The starting design is a 116-residue nanobody that lies across a mostly helical face of its target, a Fido domain-containing protein. All structures and binding effects described here are computed predictions, not measurements.

Target sequence: MQLDTLVPVDQRPDADQLSAILDLCAWAHAEWIRIHPFANGNGRTARLWANSLALRYGLPPFIRLRPRPDNGYGDAGAKAMQGDWRPTAVVFQRLLDAFIEEH

Starting nanobody: EVQLVESGGGLVQAGGSLRLFCAASGFNFDSFLDAWLRQAPGKRREWVALIGPGGYTRYADSVKDRFTISRDNAKNTVSLQMNSLKPEDTAIYFCARFTVGGVALWGQGTQVTVSS

Folding the sequences together gives this model.
């Protein structure tokens, strides 16, 4: 897949690229939550999918699968169910910052 | 099969304008995010602009106020209006469509060359 080679995984995105990748991850996660394709496990699968997109574009898998994230994640998920994905982008910036601080 | 086809590239003098088009064929998804990326020789592919639900847009700082991404849902096309072009905008431009739970779709790219 050509997409897998667009951004080398060993190169860190600059600020513009980081912002675009976070928007993509947040949109993907929030839309999965809004669509709600499964009876259970939508949060976990949304986090897994968002992490896979992060990895494809040169970010670490910064979204904790278990336990579910803090930092306003739950409140952002409620907004995502109503079609407002941008609060998730704010949370994801915080999660990435926390991940980098810990690693 | 779903395909993206770019067009509108070419040679233009610095200060000029071009409009790129990306025609998507296939499904009527109601939840997708479209983007334009570019790759200059010897450089990594970079995000240029994206457009999401409700008309949300984001631009790279280097193209902000010069480029405008737009979407025509009736024609299933995404456009990139590029004004005040500079030699550093020279690149192959790719459109991409991201769908929920699916693999991203890419076009083959269209060359934009800006001469000084």
């Amino acid at each position: 897949m050509q997409l897998d080679t667009l951004v080398p995984v060993d190169q860190r995105p600059d600020a513009d690229q980081l912002s675009a990748i976070l928007d993509l991850c947040a949109w993907a996660h929030a839309e999965w939550i809004r669509i709600h394709p499964f009876a259970n496990g939508n949060g976990r699968t949304a986090r897994l999918w968002a992490n896979s997109l992060a990895l494809r574009y040169g970010l670490p898998p910064f979204i904790r699968l278990r336990p579910r994230p803090d930092n306003g994640y739950g409140d952002a998920g409620a907004k995502a169910m109503q079609g407002d994905w941008r609060p998730t982008a704010v949370v994801f910036q915080r999660l990435l910052d926390a991940f980098i601080e810990e690693h | 099969e779903v395909q993206l086809v770019e067009s509108g590239g070419g040679l233009v003098q610095a200060g000029g304008s071009l409009r790129l088009f990306c025609a998507a064929s296939g499904f009527n998804f109601d939840s997708f995010l479209d983007a334009w990326l570019r790759q200059a020789p010897g450089k990594r592919r970079e995000w240029v602009a994206l457009i999401g639900p409700g008309g949300y847009t984001r631009y790279a700082d280097s193209v902000k106020d010069r480029f405008t991404i737009s979407r025509d849902n009736a024609k299933n096309t995404v456009s990139l209006q590029m004004n005040s072009l500079k030699p550093e905008d020279t690149a192959i431009y790719f459109c991409a469509r991201f769908t929920v739970g699916g693999v991203a779709l890419w076009g083959q790219g269209t060359q934009v060359t800006v001469s000084s």

Numbering runs sequentially along each chain, not by an antibody scheme. The binder's CDR3 places Phe98 and Val100 on a largely hydrophobic patch around target Trp27, which Leu33 of CDR1 also touches. Nearby, binder Ser31 hydrogen-bonds to target Glu31. In CDR2, Tyr56 and Arg58 engage target Asp23, while framework Trp47 rests on target Gln17, Ala20, Leu24 and Tyr57.

Each candidate edits the best binder so far, called the parent sequence, and is ranked against it.

## Candidate 1

Problem: What happens when CDR1 changes phenylalanine 32 to leucine and leucine 33 to aspartate?

Solution: The candidate ranks far lower, with no reliable binding pose. In the parent sequence, Leu33 packs against target Trp27 and Phe32 grazes it. Burying a charge against that ring is probably costly, though either edit could be responsible.

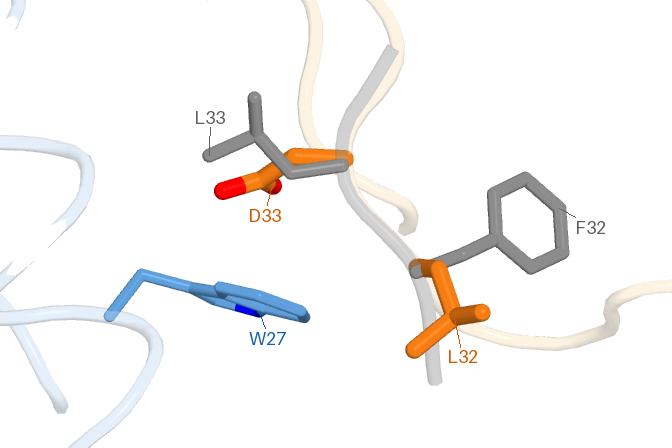
Leucine 33 to aspartate and phenylalanine 32 to leucine are overlaid on the parent pose near target Trp27, with old side chains gray, new ones orange and target residues blue. Here and below, any dashes link polar atoms that lie close in one sampled model; the text goes by what most predictions agree on, which may be fewer bonds.

## Candidate 2

Problem: How do serine 31 to tryptophan in CDR1 and glycine 102 to asparagine in CDR3 fare?

Solution: They rank much lower, and the placement becomes uncertain. Tryptophan removes the hydroxyl with which Ser31 can hydrogen-bond to target Glu31. Gly102 only brushes target Trp49, but asparagine may restrict the loop.

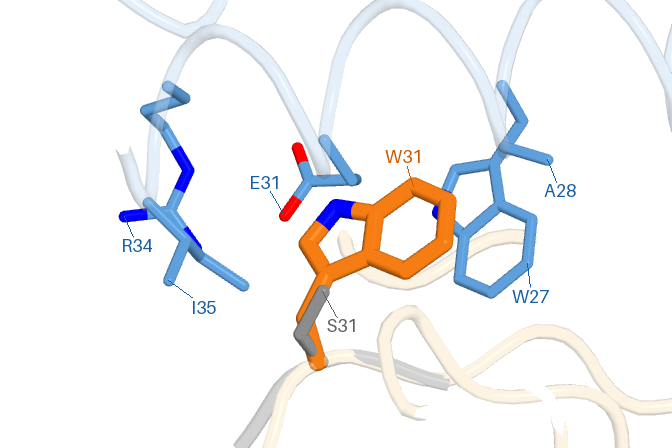
Serine 31 to tryptophan is overlaid on the parent pose near target Trp27 and Glu31.

## Candidate 3

Problem: What follows from serine 31 to alanine with alanine 104 to valine in CDR3?

Solution: The rank falls steeply, and no dependable pose emerges. Alanine is small but offers target Glu31 no side-chain hydrogen bond. Ala104 scarcely reaches target Leu3, so the contacts say little about valine's part.

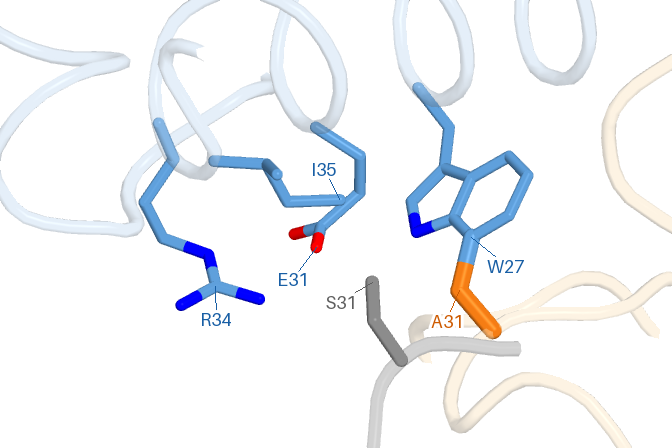
Serine 31 to alanine is shown with target Trp27, Glu31 and Ile35.

## Candidate 4

Problem: Where do leucine 50 to arginine in CDR2 and phenylalanine 98 to leucine in CDR3 rank?

Solution: They rank far lower, without a convincing complex. Leu50 sits against target Ala20, a nonpolar spot that seems ill suited to arginine. Leucine at 98 may also cover less of target Leu24, Trp27 and Tyr57 than the ring does.

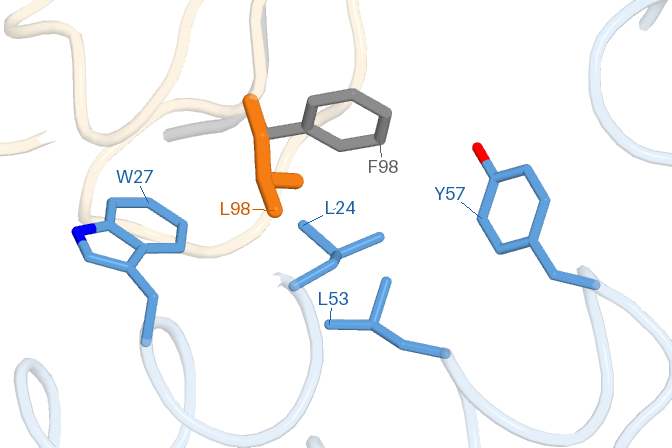
Phenylalanine 98 to leucine is overlaid on the parent pose among target Leu24, Trp27 and Tyr57.

## Candidate 5

Problem: What results from leucine 33 to valine, arginine 58 to asparagine and valine 100 to tyrosine?

Solution: This candidate ranks much lower and cannot be placed with confidence. The edits alter packing on target Trp27, remove the salt bridge to target Asp23 and enlarge the side chain facing target Trp32 and Ile35. None can be blamed individually.

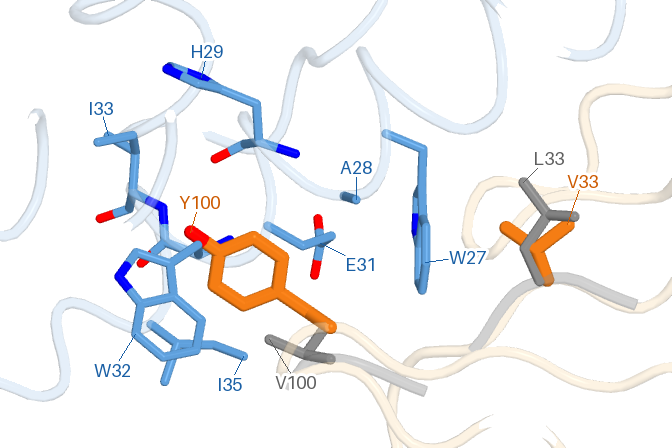
Valine 100 to tyrosine and leucine 33 to valine are overlaid on the parent pose near target Trp27, Trp32 and Ile35.

## Candidate 6

Problem: How does the binder respond to glycine 52 to phenylalanine in CDR2, with valine 100 to tyrosine and glycine 101 to leucine in CDR3?

Solution: It ranks higher and becomes the parent sequence. Gly52 has no steady contact, whereas Phe52 packs against target Asp23, Trp27 and Trp85. Tyr100 keeps valine's contacts with target Trp27, Glu31, Trp32 and Ile35, and forms a backbone hydrogen bond with target Trp49. Leu101 turns a glancing contact with target Trp32 into packing.

Together, the larger side chains plausibly bury more aromatic surface. The pose also shifts: binder Arg44 gains a salt bridge to target Asp10, while Ser31 and Trp47 lose their hydrogen bonds to target Glu31 and Gln17.

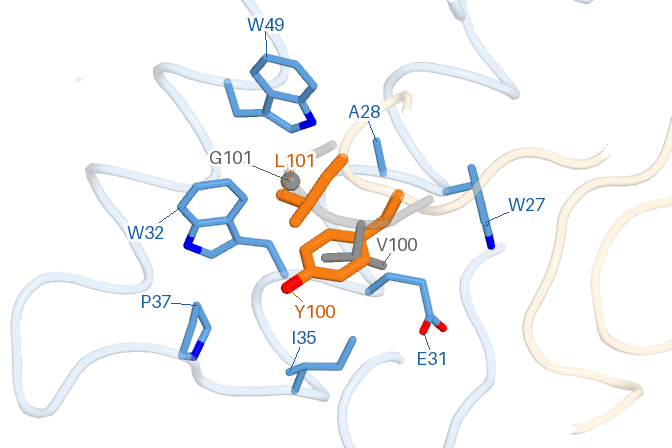
Valine 100 to tyrosine and glycine 101 to leucine are shown with target Trp27, Trp32 and Trp49.

## Candidate 7

Problem: What comes of phenylalanine 52 to leucine and leucine 101 to histidine?

Solution: The pair ranks far lower, leaving the pose unresolved. Leucine lacks the flat ring that meets target Trp27 and Trp85, and histidine is a more polar partner for target Trp32. Either could weaken the packing.

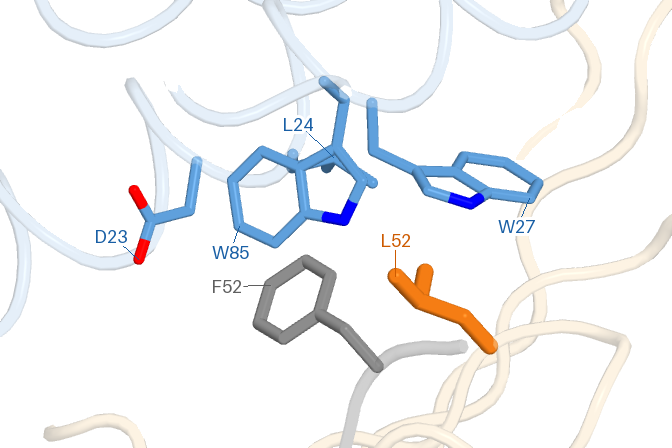
Phenylalanine 52 to leucine is shown with target Asp23, Trp27 and Trp85.

## Candidate 8

Problem: How do leucine 50 to phenylalanine, tyrosine 56 to lysine and tyrosine 100 to valine compare?

Solution: They rank much lower, with no trustworthy pose. Lysine replaces a ring lying on target Trp85 and Arg86, and might repel that arginine. Position 50, now against target Leu6, grows, while position 100 returns to its smaller starting residue.

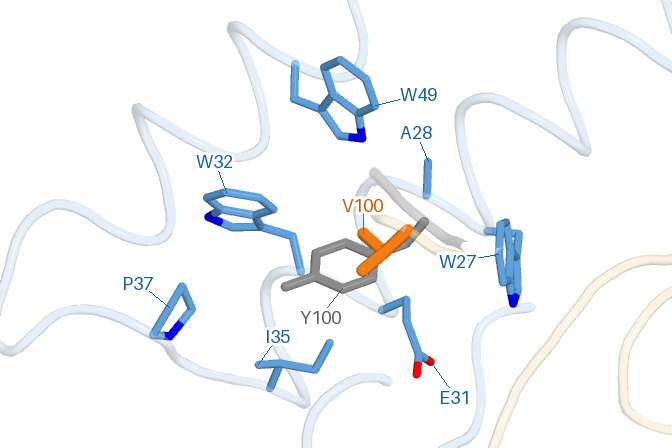
Tyrosine 100 to valine is shown with target Trp27, Trp32 and Ile35.

## Candidate 9

Problem: What is the effect of tyrosine 56 to phenylalanine, tyrosine 100 to arginine and leucine 101 to alanine?

Solution: The rank drops sharply, and docking is uncertain. Position 56 keeps a ring for target Trp85 but loses its hydroxyl. Arginine brings charge to the largely nonpolar patch at target Trp32 and Ile35, and alanine probably covers less of Trp32.

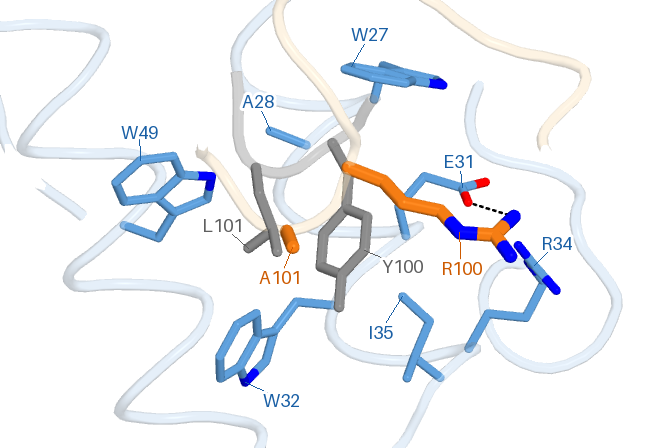
Tyrosine 100 to arginine and leucine 101 to alanine are shown with target Glu31, Trp32 and Ile35.

## Candidate 10

Problem: Where does phenylalanine 52 to leucine rank alongside phenylalanine 98 to methionine?

Solution: It ranks far lower, again lacking a credible pose. In this parent sequence, Phe98 lies against target Gln2, Leu3 and Leu6, and Phe52 against target Trp27 and Trp85. Both replacements are hydrophobic, so ring shape may matter.

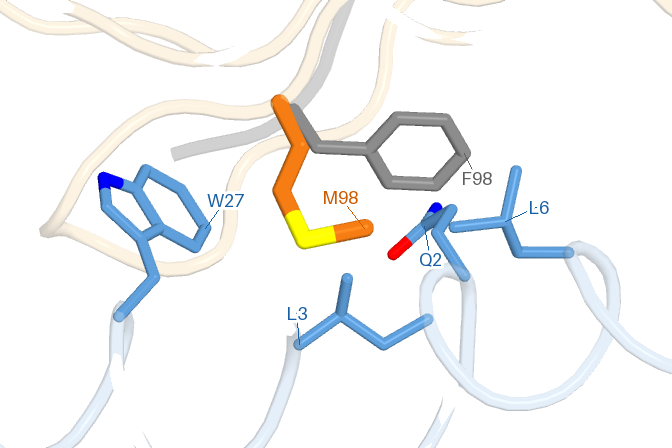
Phenylalanine 98 to methionine is overlaid on the parent pose near target Gln2, Leu3 and Leu6.

## Candidate 11

Problem: What do leucine 33 to methionine and alanine 35 to phenylalanine do in CDR1?

Solution: They rank much lower. Met33 keeps target Trp27 but trades target Leu6 for Leu24, and Phe35 merely skims target Thr5. Binder Leu37 and Phe98 also lose Leu6, though contacts form elsewhere, including binder Leu50 with target Ala20. These exchanges do not clearly explain so large a drop.

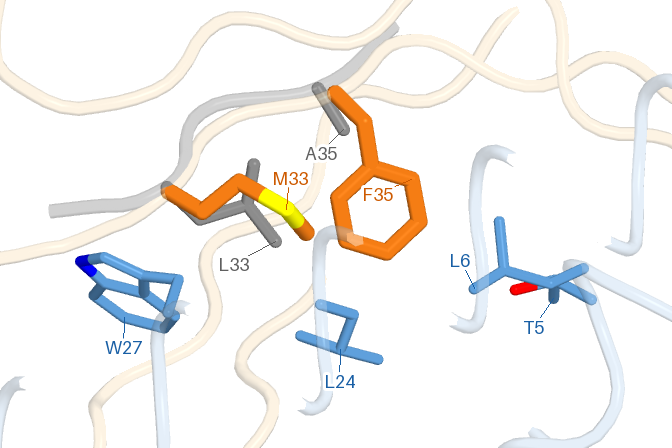
Leucine 33 to methionine and alanine 35 to phenylalanine are shown with target Thr5, Leu6, Leu24 and Trp27.

## Candidate 12

Problem: How do leucine 33 to tryptophan and arginine 58 to glycine turn out?

Solution: The candidate ranks far lower, and its position is doubtful. Tryptophan may crowd the space between target Leu6 and Trp27. Glycine leaves no side chain to engage target Ser19 and Asp23.

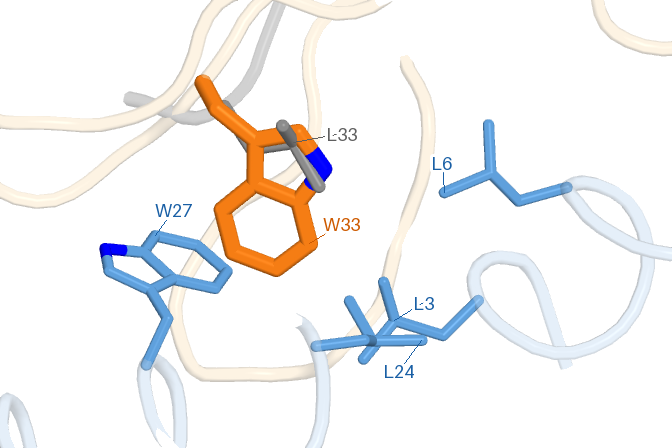
Leucine 33 to tryptophan is overlaid on the parent pose near target Leu6 and Trp27.

## Candidate 13

Problem: What happens with phenylalanine 52 to lysine, phenylalanine 98 to valine and glycine 102 to leucine?

Solution: They rank much lower and yield no settled complex. Lysine could pair with target Asp23 but sacrifices a ring against target Trp27 and Trp85. Valine shortens the reach toward target Leu3 and Leu6, and leucine adds bulk where glycine just brushes target Trp49.

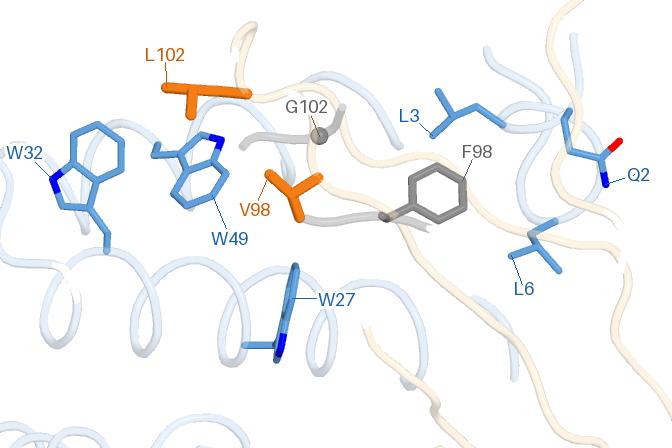
Phenylalanine 98 to valine and glycine 102 to leucine are shown with target Leu3, Leu6 and Trp49.

## Candidate 14

Problem: How do arginine 58 to alanine, phenylalanine 98 to serine and threonine 99 to isoleucine rank?

Solution: They rank far lower, with no pose to rely on. Alanine cannot bond to target Asp23 through its side chain, and serine offers little to target Leu3 and Leu6. Thr99 hardly meets the target, so isoleucine's role is unclear.

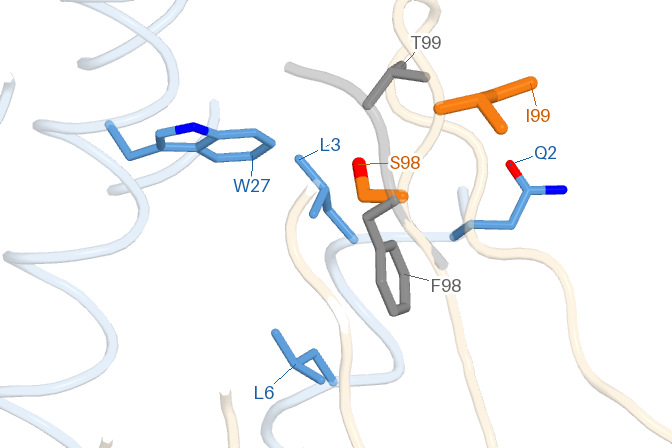
Phenylalanine 98 to serine and threonine 99 to isoleucine are overlaid on the parent pose near target Leu3, Leu6 and Trp27.

## Candidate 15

Problem: What follows from arginine 58 to asparagine with threonine 99 to aspartate?

Solution: The pair ranks higher and is carried forward. Asn58 replaces arginine's packing and salt bridge with hydrogen bonds to target Ser19 and Asp23, suggesting that a compact amide suits this polar spot. Asp99 only grazes target Trp27, though it may influence the loop.

The pose shifts, restoring the bonds from binder Ser31 and Trp47 to target Glu31 and Gln17. Binder Arg44 loses its salt bridge, and Leu37 and Phe98 leave target Leu6.

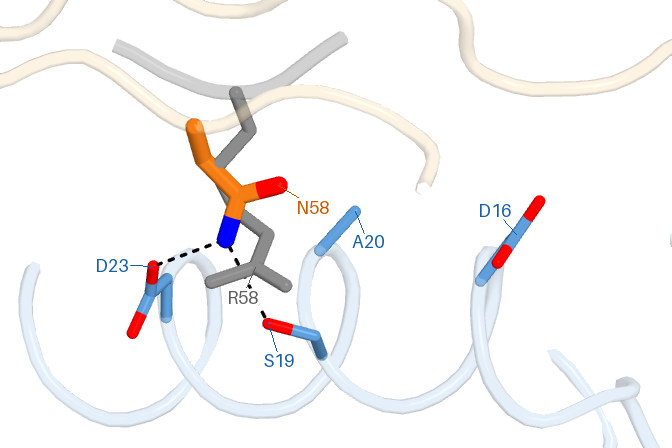
Arginine 58 to asparagine is shown with target Ser19 and Asp23.

## Candidate 16

Problem: What results from serine 31 to lysine, asparagine 58 to lysine and tyrosine 100 to proline?

Solution: This candidate ranks lower. Lys58 forms a salt bridge with target Asp23, but Lys31 loses the bond to target Glu31. Pro100 gives up packing on target Ala28, Trp32, Ile35 and His36, and binder Trp47 loses its bond to target Gln17. The losses apparently outweigh the new charge pair.

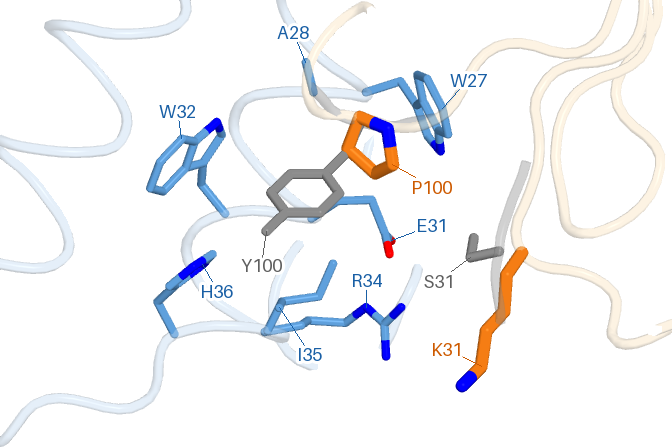
Tyrosine 100 to proline and serine 31 to lysine are shown with target Trp27, Glu31 and Trp32.

## Candidate 17

Problem: How do phenylalanine 52 to histidine, tyrosine 100 to tryptophan and alanine 104 to glycine fare?

Solution: They rank lower. His52 keeps both of its target tryptophans but loses target Asp23. Trp100 loses target Ala28, His36 and the backbone bond with Trp49, while position 104 stays peripheral. Binder Arg44 regains its salt bridge, but Trp47 leaves target Gln17 and Tyr57. Larger rings thus need not cover more target.

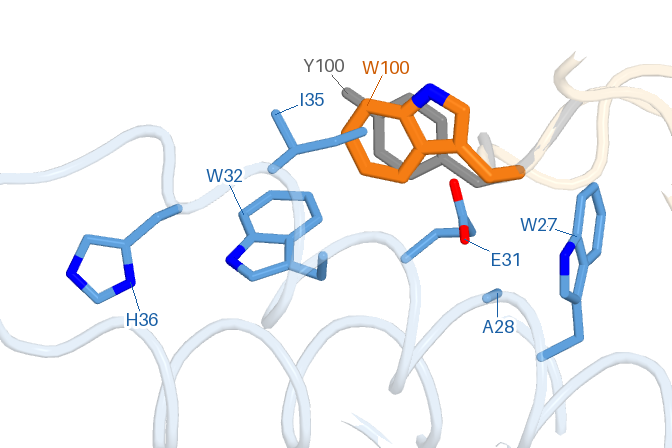
Tyrosine 100 to tryptophan is shown with target Trp27, Trp32 and His36.

## Candidate 18

Problem: What comes of leucine 33 to valine with glycine 54 to aspartate in CDR2?

Solution: The candidate ranks higher, and both edits are kept. Val33 adds target Leu24 to its packing on Trp27. Asp54 hydrogen-bonds to target Trp85, where glycine has no lasting contact; a carboxylate is a natural partner for an indole NH. Binder Phe98 gains target Leu24, Trp47 gains target Ile21, and Leu101 forms a backbone bond with target Trp49, although Tyr56 loses its bond to target Asp23. Either edit may drive the gain.

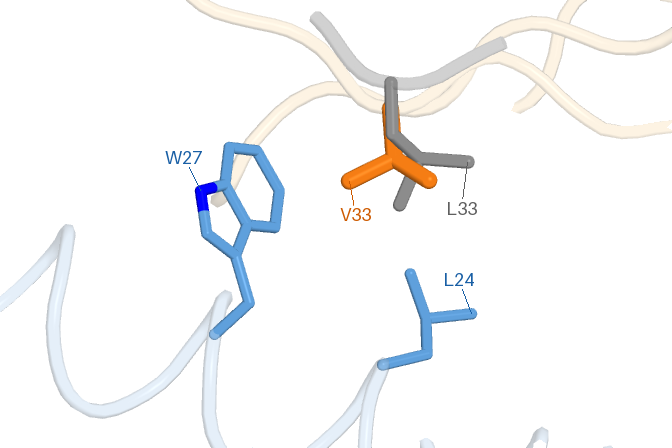
Leucine 33 to valine is shown with target Leu24 and Trp27.

## The resulting design

Candidate 18 is the best overall, ranking far higher than the start with a confidently predicted interface.

Final sequence: EVQLVESGGGLVQAGGSLRLFCAASGFNFDSFVDAWLRQAPGKRREWVALIFPDGYTNYADSVKDRFTISRDNAKNTVSLQMNSLKPEDTAIYFCARFDYLGVALWGQGTQVTVSS

It carries Val33, Phe52, Asp54, Asn58, Asp99, Tyr100 and Leu101. Three of these, Val33, Asn58 and Tyr100, rank far lower when introduced together in candidate 5, so their value appears to depend on the surrounding sequence.

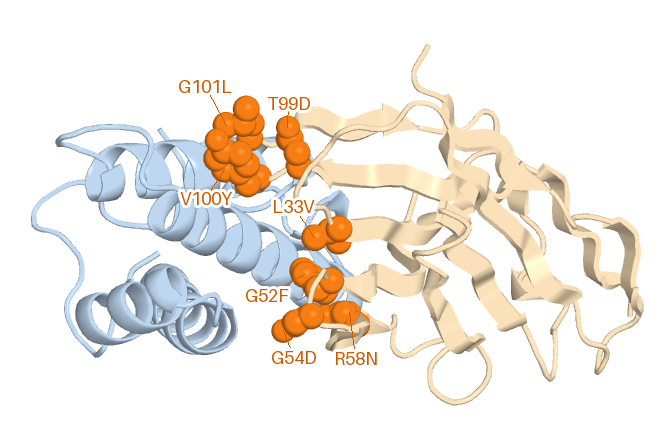
The final complex shows the target in pale blue and the binder in pale orange, with side chains that differ from the start as orange spheres.

## What this target wants

The predictions favor hydrophobic coverage of target Leu24, Trp27, Trp32 and Trp85. The binder supplies it with phenylalanines at 52 and 98, tyrosines at 56 and 100, and aliphatic side chains at 33 and 101. Framework Trp47 and CDR2 Leu50 extend it around target Ala20.

Around that core, they favor short hydrogen-bonding side chains: binder Ser31 for target Glu31, Asp54 for target Trp85, and Asn58 for target Ser19 and Asp23. Gly102 adds a backbone bond with target Arg56.

They disfavor combinations that remove the rings at 52 or 98, put charge at 33, 50 or 100, enlarge 33 or 102, or strip the polar group from 31 or 58. Because every candidate combines edits, these preferences are inferences rather than isolated effects.